Designing a minibinder against [ribosomal protein bS18]-alanine N-acetyltransferase from Paraglaciecola

Target sequence: MHSTEQPGAWSQAVFSDCLIEPYFAYQLVLDGELQGYYIGLQVLDEITLMDIAICSHYQGQGWGKFLLDDFIEQCRGRNGHEVWLEVRESNIPAINLYSSIGFELIEKRKAYYETNVGSEAALVMRLALRGRRSK

Starting binder: HNYESEVYISLEEDEDGIPYYKVRLPEYEWSEELGDGPMSRYTLFLFSEDGELLEEHPVDIPPFPLNRI

Folding the sequences together gives this model.
């Protein structure tokens, strides 16, 4: 999950391109304004969370969890069996959120993001979705 | 920790209980400046128990102007 100041017109154009197979996308609208979104990619029973964002002034208020919970429900409704995502290793709040829902670390990819002191890894995480119980 | 871990293989069963392998292969943009970048392609393969390719589902991922997570 990441923040954005303006998920509006530019994001809307890209978002619209993701309304068709193999993608799906939904928007969070608060007080008549676009404040967040997610984009998923589905191939058979595997879903990848391609992007999820909340406007910066709404962060830290539980809307990230709300949006992620909605995404997971959408995945279940699409008969998804597992969900994959990638997240910056420094994004501790997002990592904690994903872990709290049951995402597990699968691997760490080196040199994914450039920083002002070098590069930053991305974590690859996975959530298994089940009907009524875990295996 | 790196390119070896980019492939995920799992043993699954179809609705008749017949085992098959599901292989997830994400592929990433590369640059000398940054190394690996965002996922640019994703392929899901299904193989029979004896290794015969059953299905192949490639997806090209368009460049998003959004922040990569």
């Amino acid at each position: 999950m990441h923040s954005t100041e303006q998920p509006g017109a530019w994001s809307q154009a890209v978002f619209s391109d993701c309304l068709i197979e193999p993608y799906f996308a939904y928007q969070l609208v608060l007080d008549g304004e676009l404040q967040g979104y997610y984009i998923g990619l589905q191939v058979l029973d595997e879903i990848t969370l391609m992007d999820i964002a909340i406007c910066s002034h709404y962060q830290g208020q539980g809307w990230g969890k709300f949006l992620l919970d909605d995404f997971i429900e959408q995945c279940r409704g699409r008969n998804g069996h597992e969900v994959w995502l990638e997240v910056r290793e420094s994004n501790i709040p997002a990592i904690n959120l994903y872990s709290s829902i049951g995402f597990e670390l699968i691997e760490k990819r080196k040199a994914y993001y450039e920083t002002n002191v070098g590069s930053e890894a991305a974590l690859v995480m996975r959530l298994a979705l089940r009907g009524r119980r875990s295996k | 920790h790196n390119y070896e871990s980019e492939v995920y293989i799992s043993l699954e069963e179809d609705e008749d209980g017949i085992p098959y392998y599901k292989v997830r292969l994400p592929e990433y943009e590369w640059s000398e400046e940054l190394g690996d970048g965002p996922m640019s392609r994703y392929t899901l393969f299904l193989f029979s128990e004896d290794g015969e390719l059953l299905e192949e589902h490639p997806v090209d991922i368009p460049p998003f102007p959004l922040n990569r997570i």

All structures and binding effects here are computed predictions, plausible but never measured.

Design 1. In the starting binder, our first baseline, L44 rests against target V43, L44 and E46, while L66 has no steady partner. What does L44F+L66F do?

Result: Predicted affinity is far lower, and the binder cannot be placed reliably. A bulky ring may crowd the interface, but either mutation could be responsible. Neither is kept.

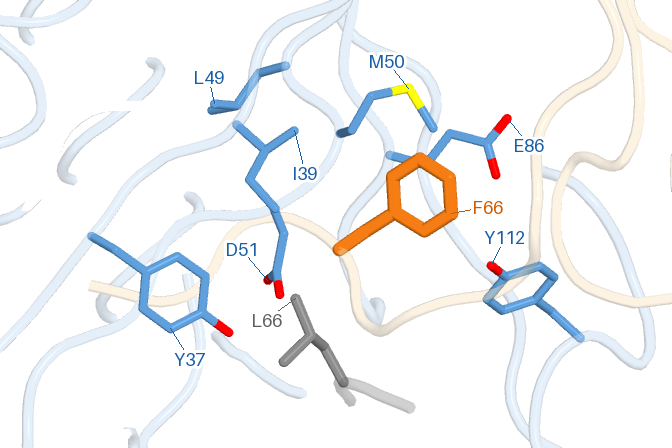
L66F overlaid on the baseline pose near target M50, D51 and E86, with the old side chain gray, the new one orange and target residues blue. Only one of the repeated predictions is pictured each time, with dashes for its possible hydrogen bonds; a bond that most other predictions lack is treated as absent in the text.

Design 2. On binder strand 3, D36 grazes target residues R109 to Y112, and the G37 backbone hydrogen-bonds to target R109. How does D36Y+G37L fare?

Result: It ranks far better and becomes the baseline. Y36 packs against target A111 and Y112. L37 keeps the bond to R109 and meets A111 through both packing and a backbone-to-backbone hydrogen bond. Together, the mutations probably fasten the strand to this target loop.

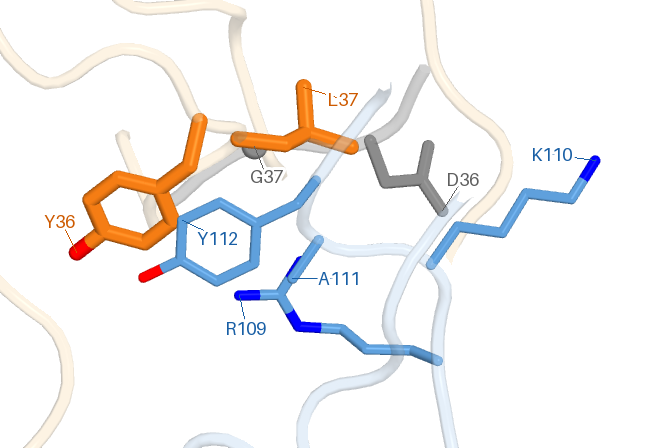
D36Y+G37L beside target R109, K110, A111 and Y112.

Design 3. Binder E55, on strand 4, brushes target L44, and binder loop residue L66 now lies against target E86, R88, Y112 and A122. What follows from E55Y+L66V?

Result: The pair is predicted to weaken binding greatly and is dropped. No dependable pose emerges. Valine may be too short for the leucine's site, though Y55 could also be at fault.

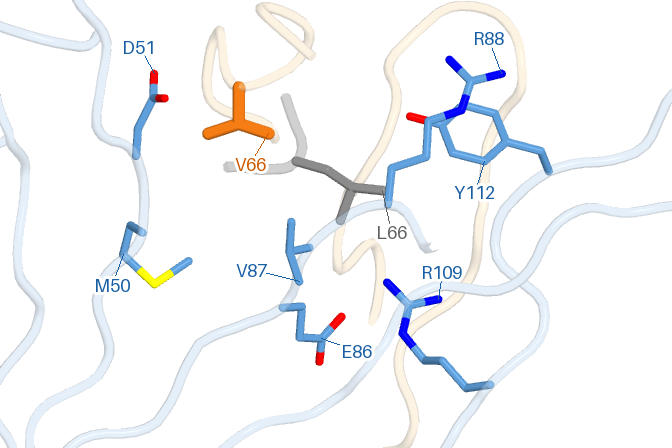
L66V overlaid on the baseline pose near target E86, R88 and Y112.

Design 4. In the binder's tail, P62 lightly touches target V14 and Y23. Terminal I69 pairs backbones with target I52 and contacts I52, G64, A94 and L97. What about P62W+I69F?

Result: This design ranks far worse, so the baseline stands. Its placement is uncertain, and the tail may lack room for one or both rings.

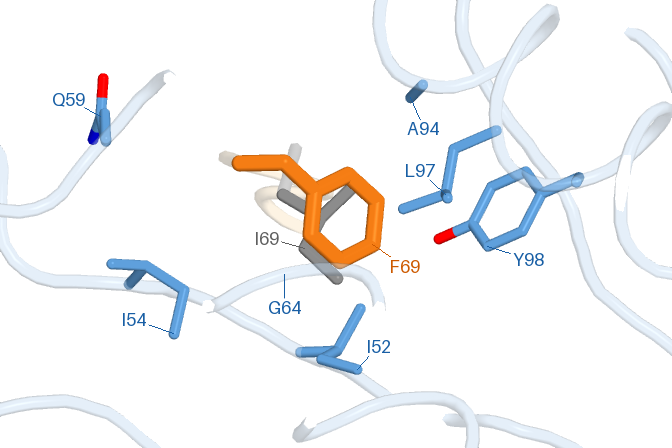
I69F among target I52, G64, A94 and L97.

Design 5. Binder E13, on strand 1, just reaches target R133, and binder G35, on strand 3, skims target Y112. How does E13A+G35A compare?

Result: It is predicted to bind far worse and is discarded. There is no reliable pose, and such faint original contacts do not explain the loss.

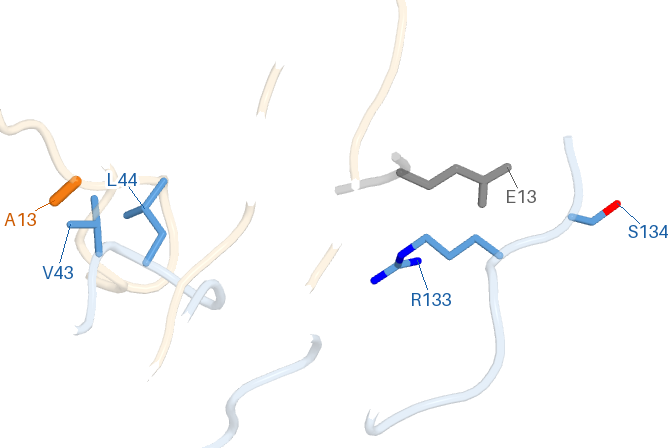
E13A overlaid on the baseline pose near target L44 and R133.

Design 6. On binder strand 1, E6 touches the like-charged target E107, while binder G35 still skims target Y112. What does E6P+G35D change?

Result: The pair is predicted to be very damaging and is not kept. The binder finds no convincing position. Proline may disrupt the strand, or position 35 may need glycine's flexibility, which would also fit design 5.

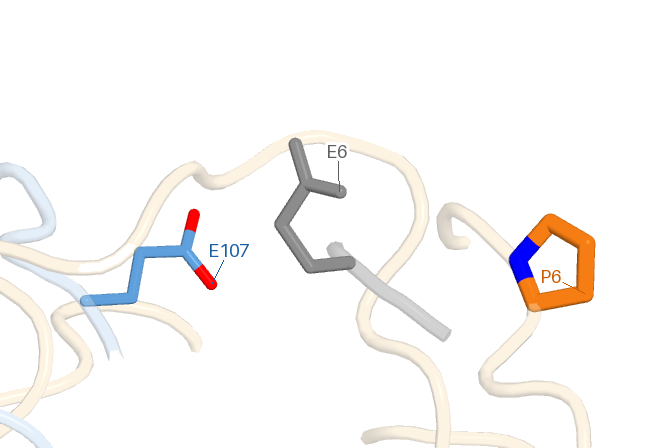
E6P overlaid on the baseline pose beside target E107.

Design 7. Binder P38, on strand 3, grazes target R109, and binder loop residue I61 contacts target L41 and M50. What is the effect of P38A+I61T?

Result: Predicted affinity is higher, and both mutations carry forward. A38 has no steady partner and T61 retains only M50, while binder R68 and I69 gain contacts with target Q6 and Y98, respectively. Removing proline may let the strand settle more comfortably.

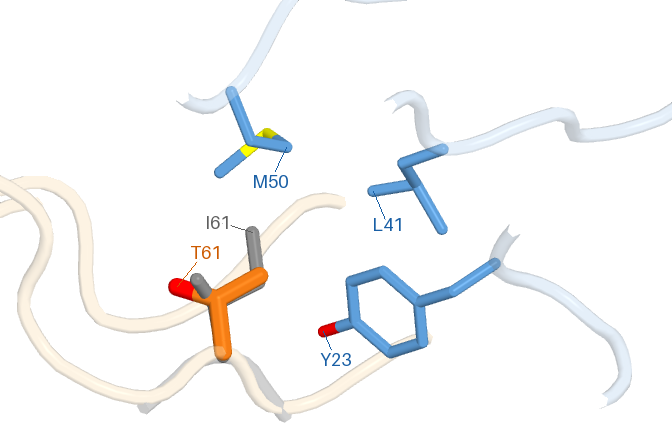
I61T near target Y23, L41 and M50.

Design 8. Binder T61 rests on target M50. What happens with the reversal T61I?

Result: The rank is about the same, so T61 stays. Isoleucine also contacts M50. Since either residue serves here, the gain in design 7 probably comes from P38A.

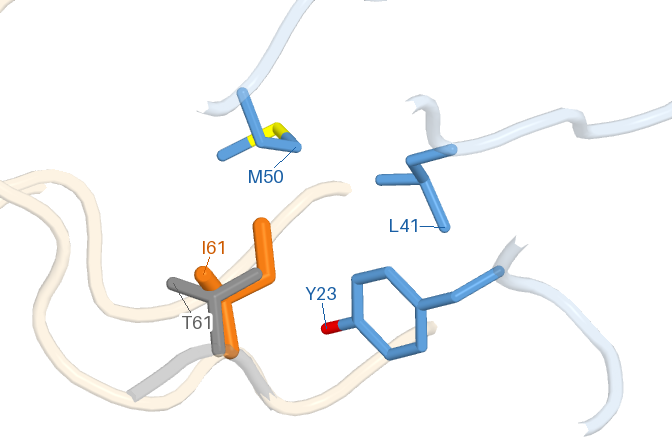
T61I near target Y23, L41 and M50.

Design 9. Binder E12, on strand 1, sits near the like-charged target E82. In the binder's tail, F64 nestles among target V14, C18, I39, M50 and D51. How does E12D+F64Y rank?

Result: It ranks worse and is set aside. D12 hydrogen-bonds to target H81 but lies near both acidic D45 and E82, while Y64 keeps only M50. Charge repulsion could be the cost, as could a hydroxyl that suits the largely nonpolar pocket poorly.

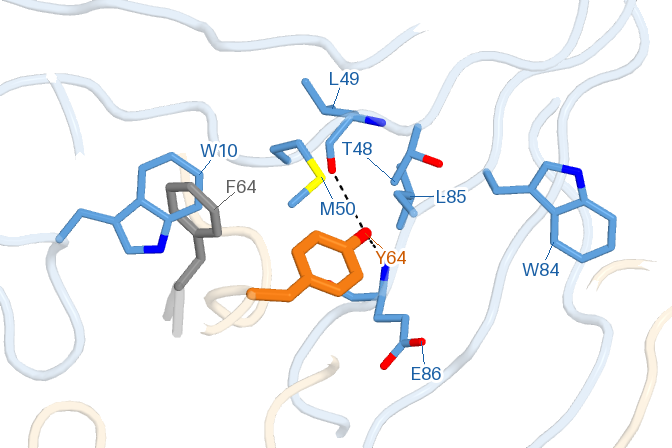
F64Y near target W10, M50 and W84.

Design 10. On binder strand 2, R24 forms a salt bridge with target E46, hydrogen-bonds to T48 and leans on W84. Binder loop residue E33 has no steady contact. What comes of R24K+E33L?

Result: Predicted affinity is much lower, and neither mutation stays. The pose is unreliable. Lysine keeps the charge but lacks arginine's flat, hydrogen-bonding head, which may matter here, although E33L cannot be cleared.

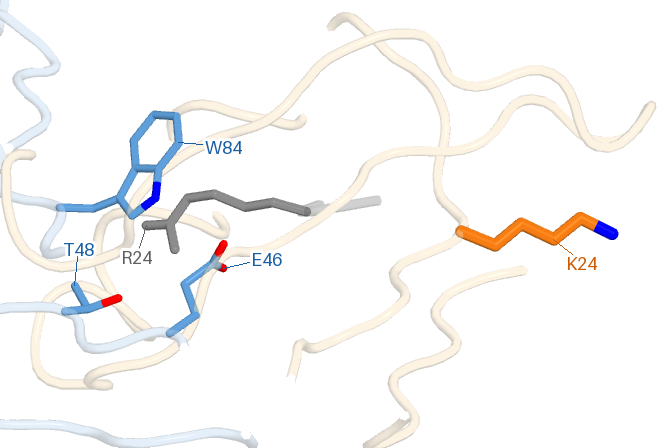
R24K overlaid on the baseline pose near target E46, T48 and W84.

Design 11. Binder Y28, also on strand 2, lies against target E86 and R109 and hydrogen-bonds to E86. What does Y28T do?

Result: It is predicted to weaken binding, so tyrosine remains. Threonine only brushes R109, apparently too short to replace the ring's packing or reach E86 with its hydroxyl.

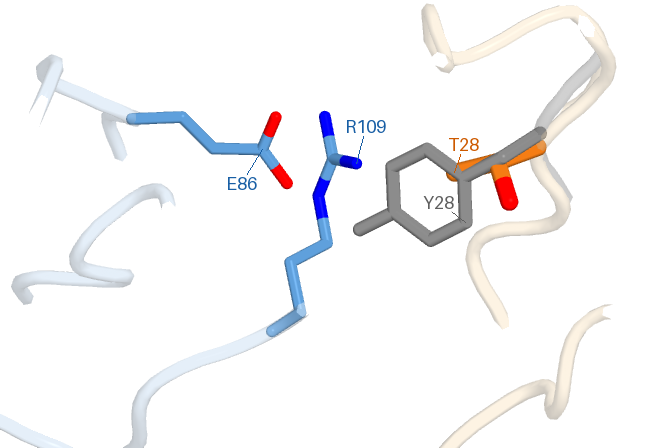
Y28T beside target E86 and R109.

Design 12. Binder I69 now contacts target I52, A53, I54 and Y98. How does I69Y fare?

Result: The design is predicted to bind worse, and I69 is retained. Tyrosine lies instead against target G64, A94 and L97, with a backbone hydrogen bond to Y98. Binder R68 loses target Q6 and Y37, and binder P62 loses target V14, suggesting that the larger residue displaces the tail.

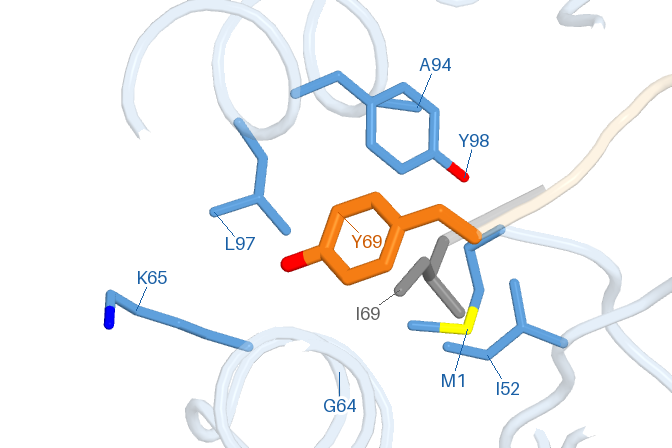
I69Y among target G64, A94, L97 and Y98.

Design 13. Binder L46, on strand 3, touches target L44. In the tail, binder R68 forms a salt bridge with target D51, hydrogen-bonds to Y37 and contacts Q6 and A53. What about L46A+R68I?

Result: It ranks far worse and is dropped. A46 has no steady contact, and I68 keeps only A53. Losing arginine's polar bonds is a likely cost, but lost packing at position 46 may contribute.

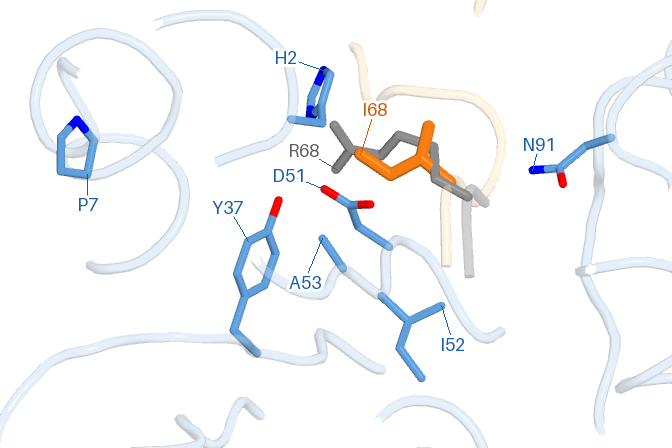
R68I near target Y37, D51 and A53.

Design 14. In the current baseline, binder Y36 lightly touches target R109, A111 and Y112. What follows from Y36H?

Result: The mutation is predicted to be tolerated, without a clear gain, so Y36 stays. Histidine packs against Y112, suggesting that either ring can serve.

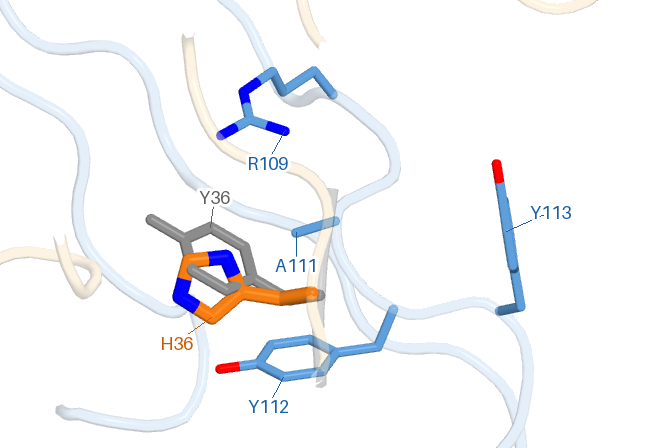
Y36H beside target R109, A111, Y112 and Y113.

Design 15. Binder V59, on strand 4, rests on target P22 and L41, while binder I69 meets target I52, A53, I54 and Y98. How does V59E+I69L compare?

Result: Predicted affinity is far lower, leaving the baseline unchanged. No trustworthy pose is found. A charge on valine's nonpolar patch is plausibly costly, and leucine's different branching may matter too.

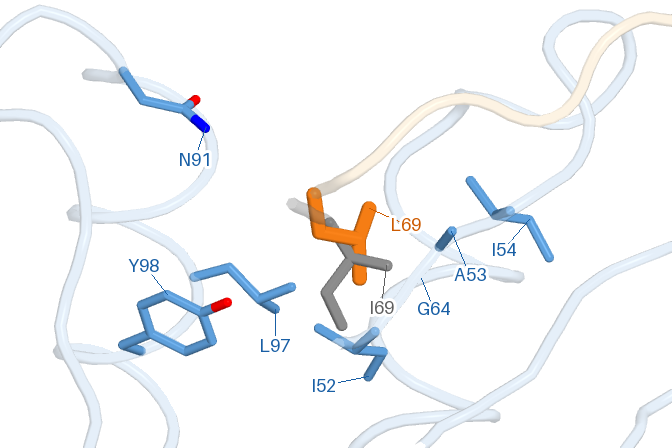
I69L among target I52, A53, I54 and Y98.

Design 16. Binder P26, on strand 2, has no steady partner on the target. What does P26F do?

Result: It is predicted to strengthen binding and joins the baseline. F26 packs against target W84, binder Y8 gains target V124, and the salt bridge to target E82 passes from binder K22 to R24, which loses its bond to target T48. Aromatic packing probably helps, perhaps along with a more regular strand.

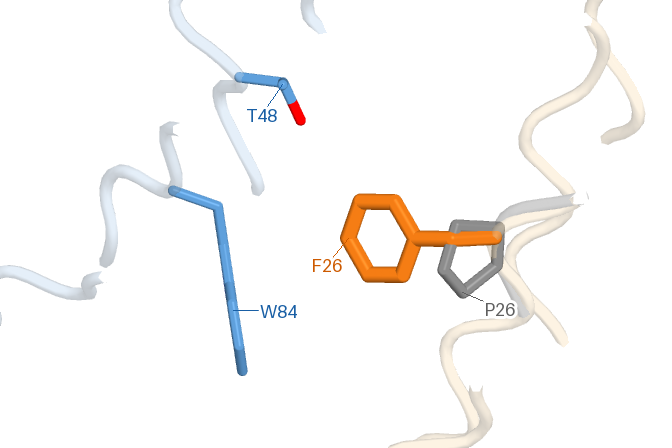
P26F beside target T48 and W84.

Design 17. Binder E13 grazes target R133, while binder Y28 contacts target R109 and hydrogen-bonds to E86. What is the effect of E13D+Y28D?

Result: The pair is predicted to be highly damaging and is discarded. The binder has no reliable placement. Removing the ring fits the loss in design 11, and D28 may also repel E86, though a role for E13D remains possible.

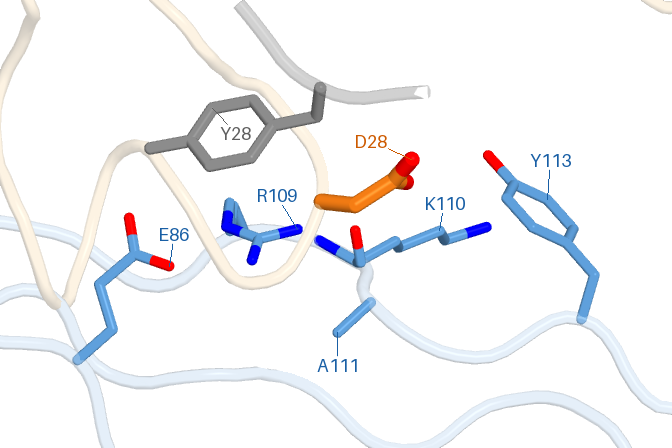
Y28D overlaid on the baseline pose near target E86 and R109.

Design 18. Binder K22, on strand 2, forms salt bridges with target D45 and E46. Binder L44, on strand 3, contacts target V43, L44 and E46. How does K22V+L44I rank?

Result: It ranks worse and is not carried forward. V22 makes no steady contact, and I44 keeps V43 and E46 but loses target L44. Both the missing charge pairing and the reduced packing could contribute.

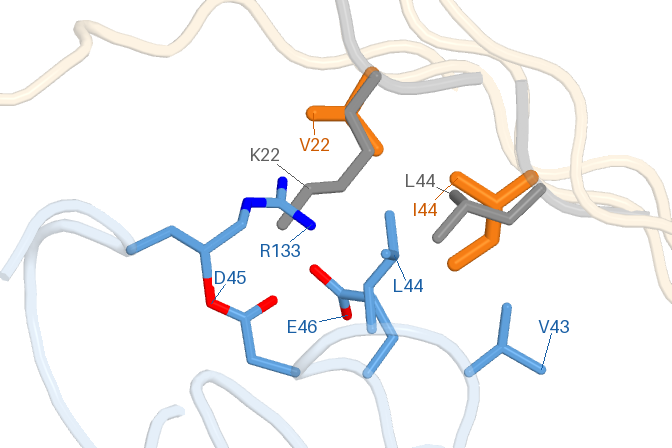
K22V+L44I near target V43, L44, D45 and E46.

Design 19. Binder L46 lies against target L44. What happens with L46F?

Result: Predicted affinity is about the same, and L46 stays. Phenylalanine touches the same residue, so its extra bulk seems to add little.

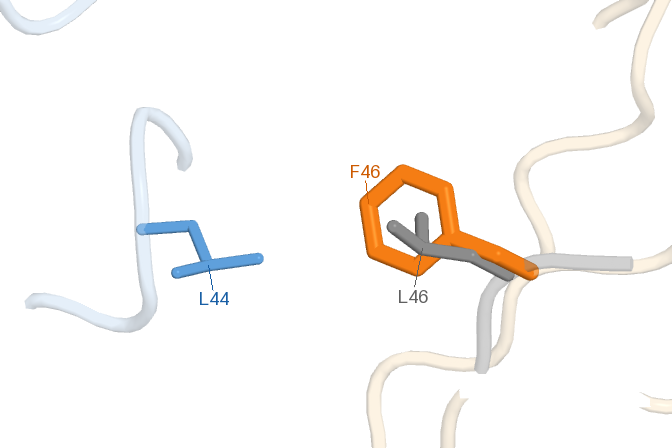
L46F beside target L44.

The best overall is design 16, which carries P26F+D36Y+G37L+P38A+I61T. It ranks far better than the start, and its interface is predicted with confidence.

Final binder: HNYESEVYISLEEDEDGIPYYKVRLFEYEWSEELGYLAMSRYTLFLFSEDGELLEEHPVDTPPFPLNRI

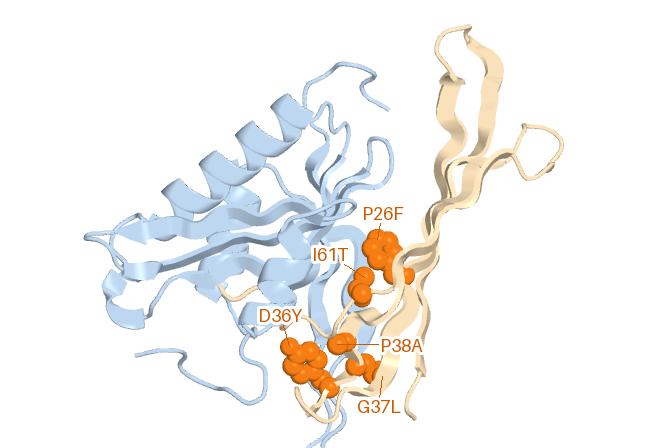
The whole final complex, with the target pale blue, the binder pale orange and side chains that differ from the start as orange spheres.

Along the binder's strands, the predictions favor aromatic F26 against target W84 and Y28 reaching target E86 and R109. They favor a ring at binder position 36, tyrosine or histidine, together with L37 along the target's A111 to Y113 loop, and probably alanine over proline at binder position 38. Paired mutations suggest keeping positive K22 and R24 opposite the target's acidic D45, E46 and E82. They likewise suggest nonpolar side chains at binder positions 44, 46 and 59, over target P22, L41, V43 and L44.

In the binder's tail, the predictions favor hydrophobic F64, L66 and I69, with R68 paired to target D51, although only I69 among these is tested alone. Binder position 61 accepts threonine or isoleucine. They argue against shortening binder Y28 or putting a ring at position 69 and, less certainly, against removing the salt bridges, replacing binder G35 or placing polar groups on the target's nonpolar patches.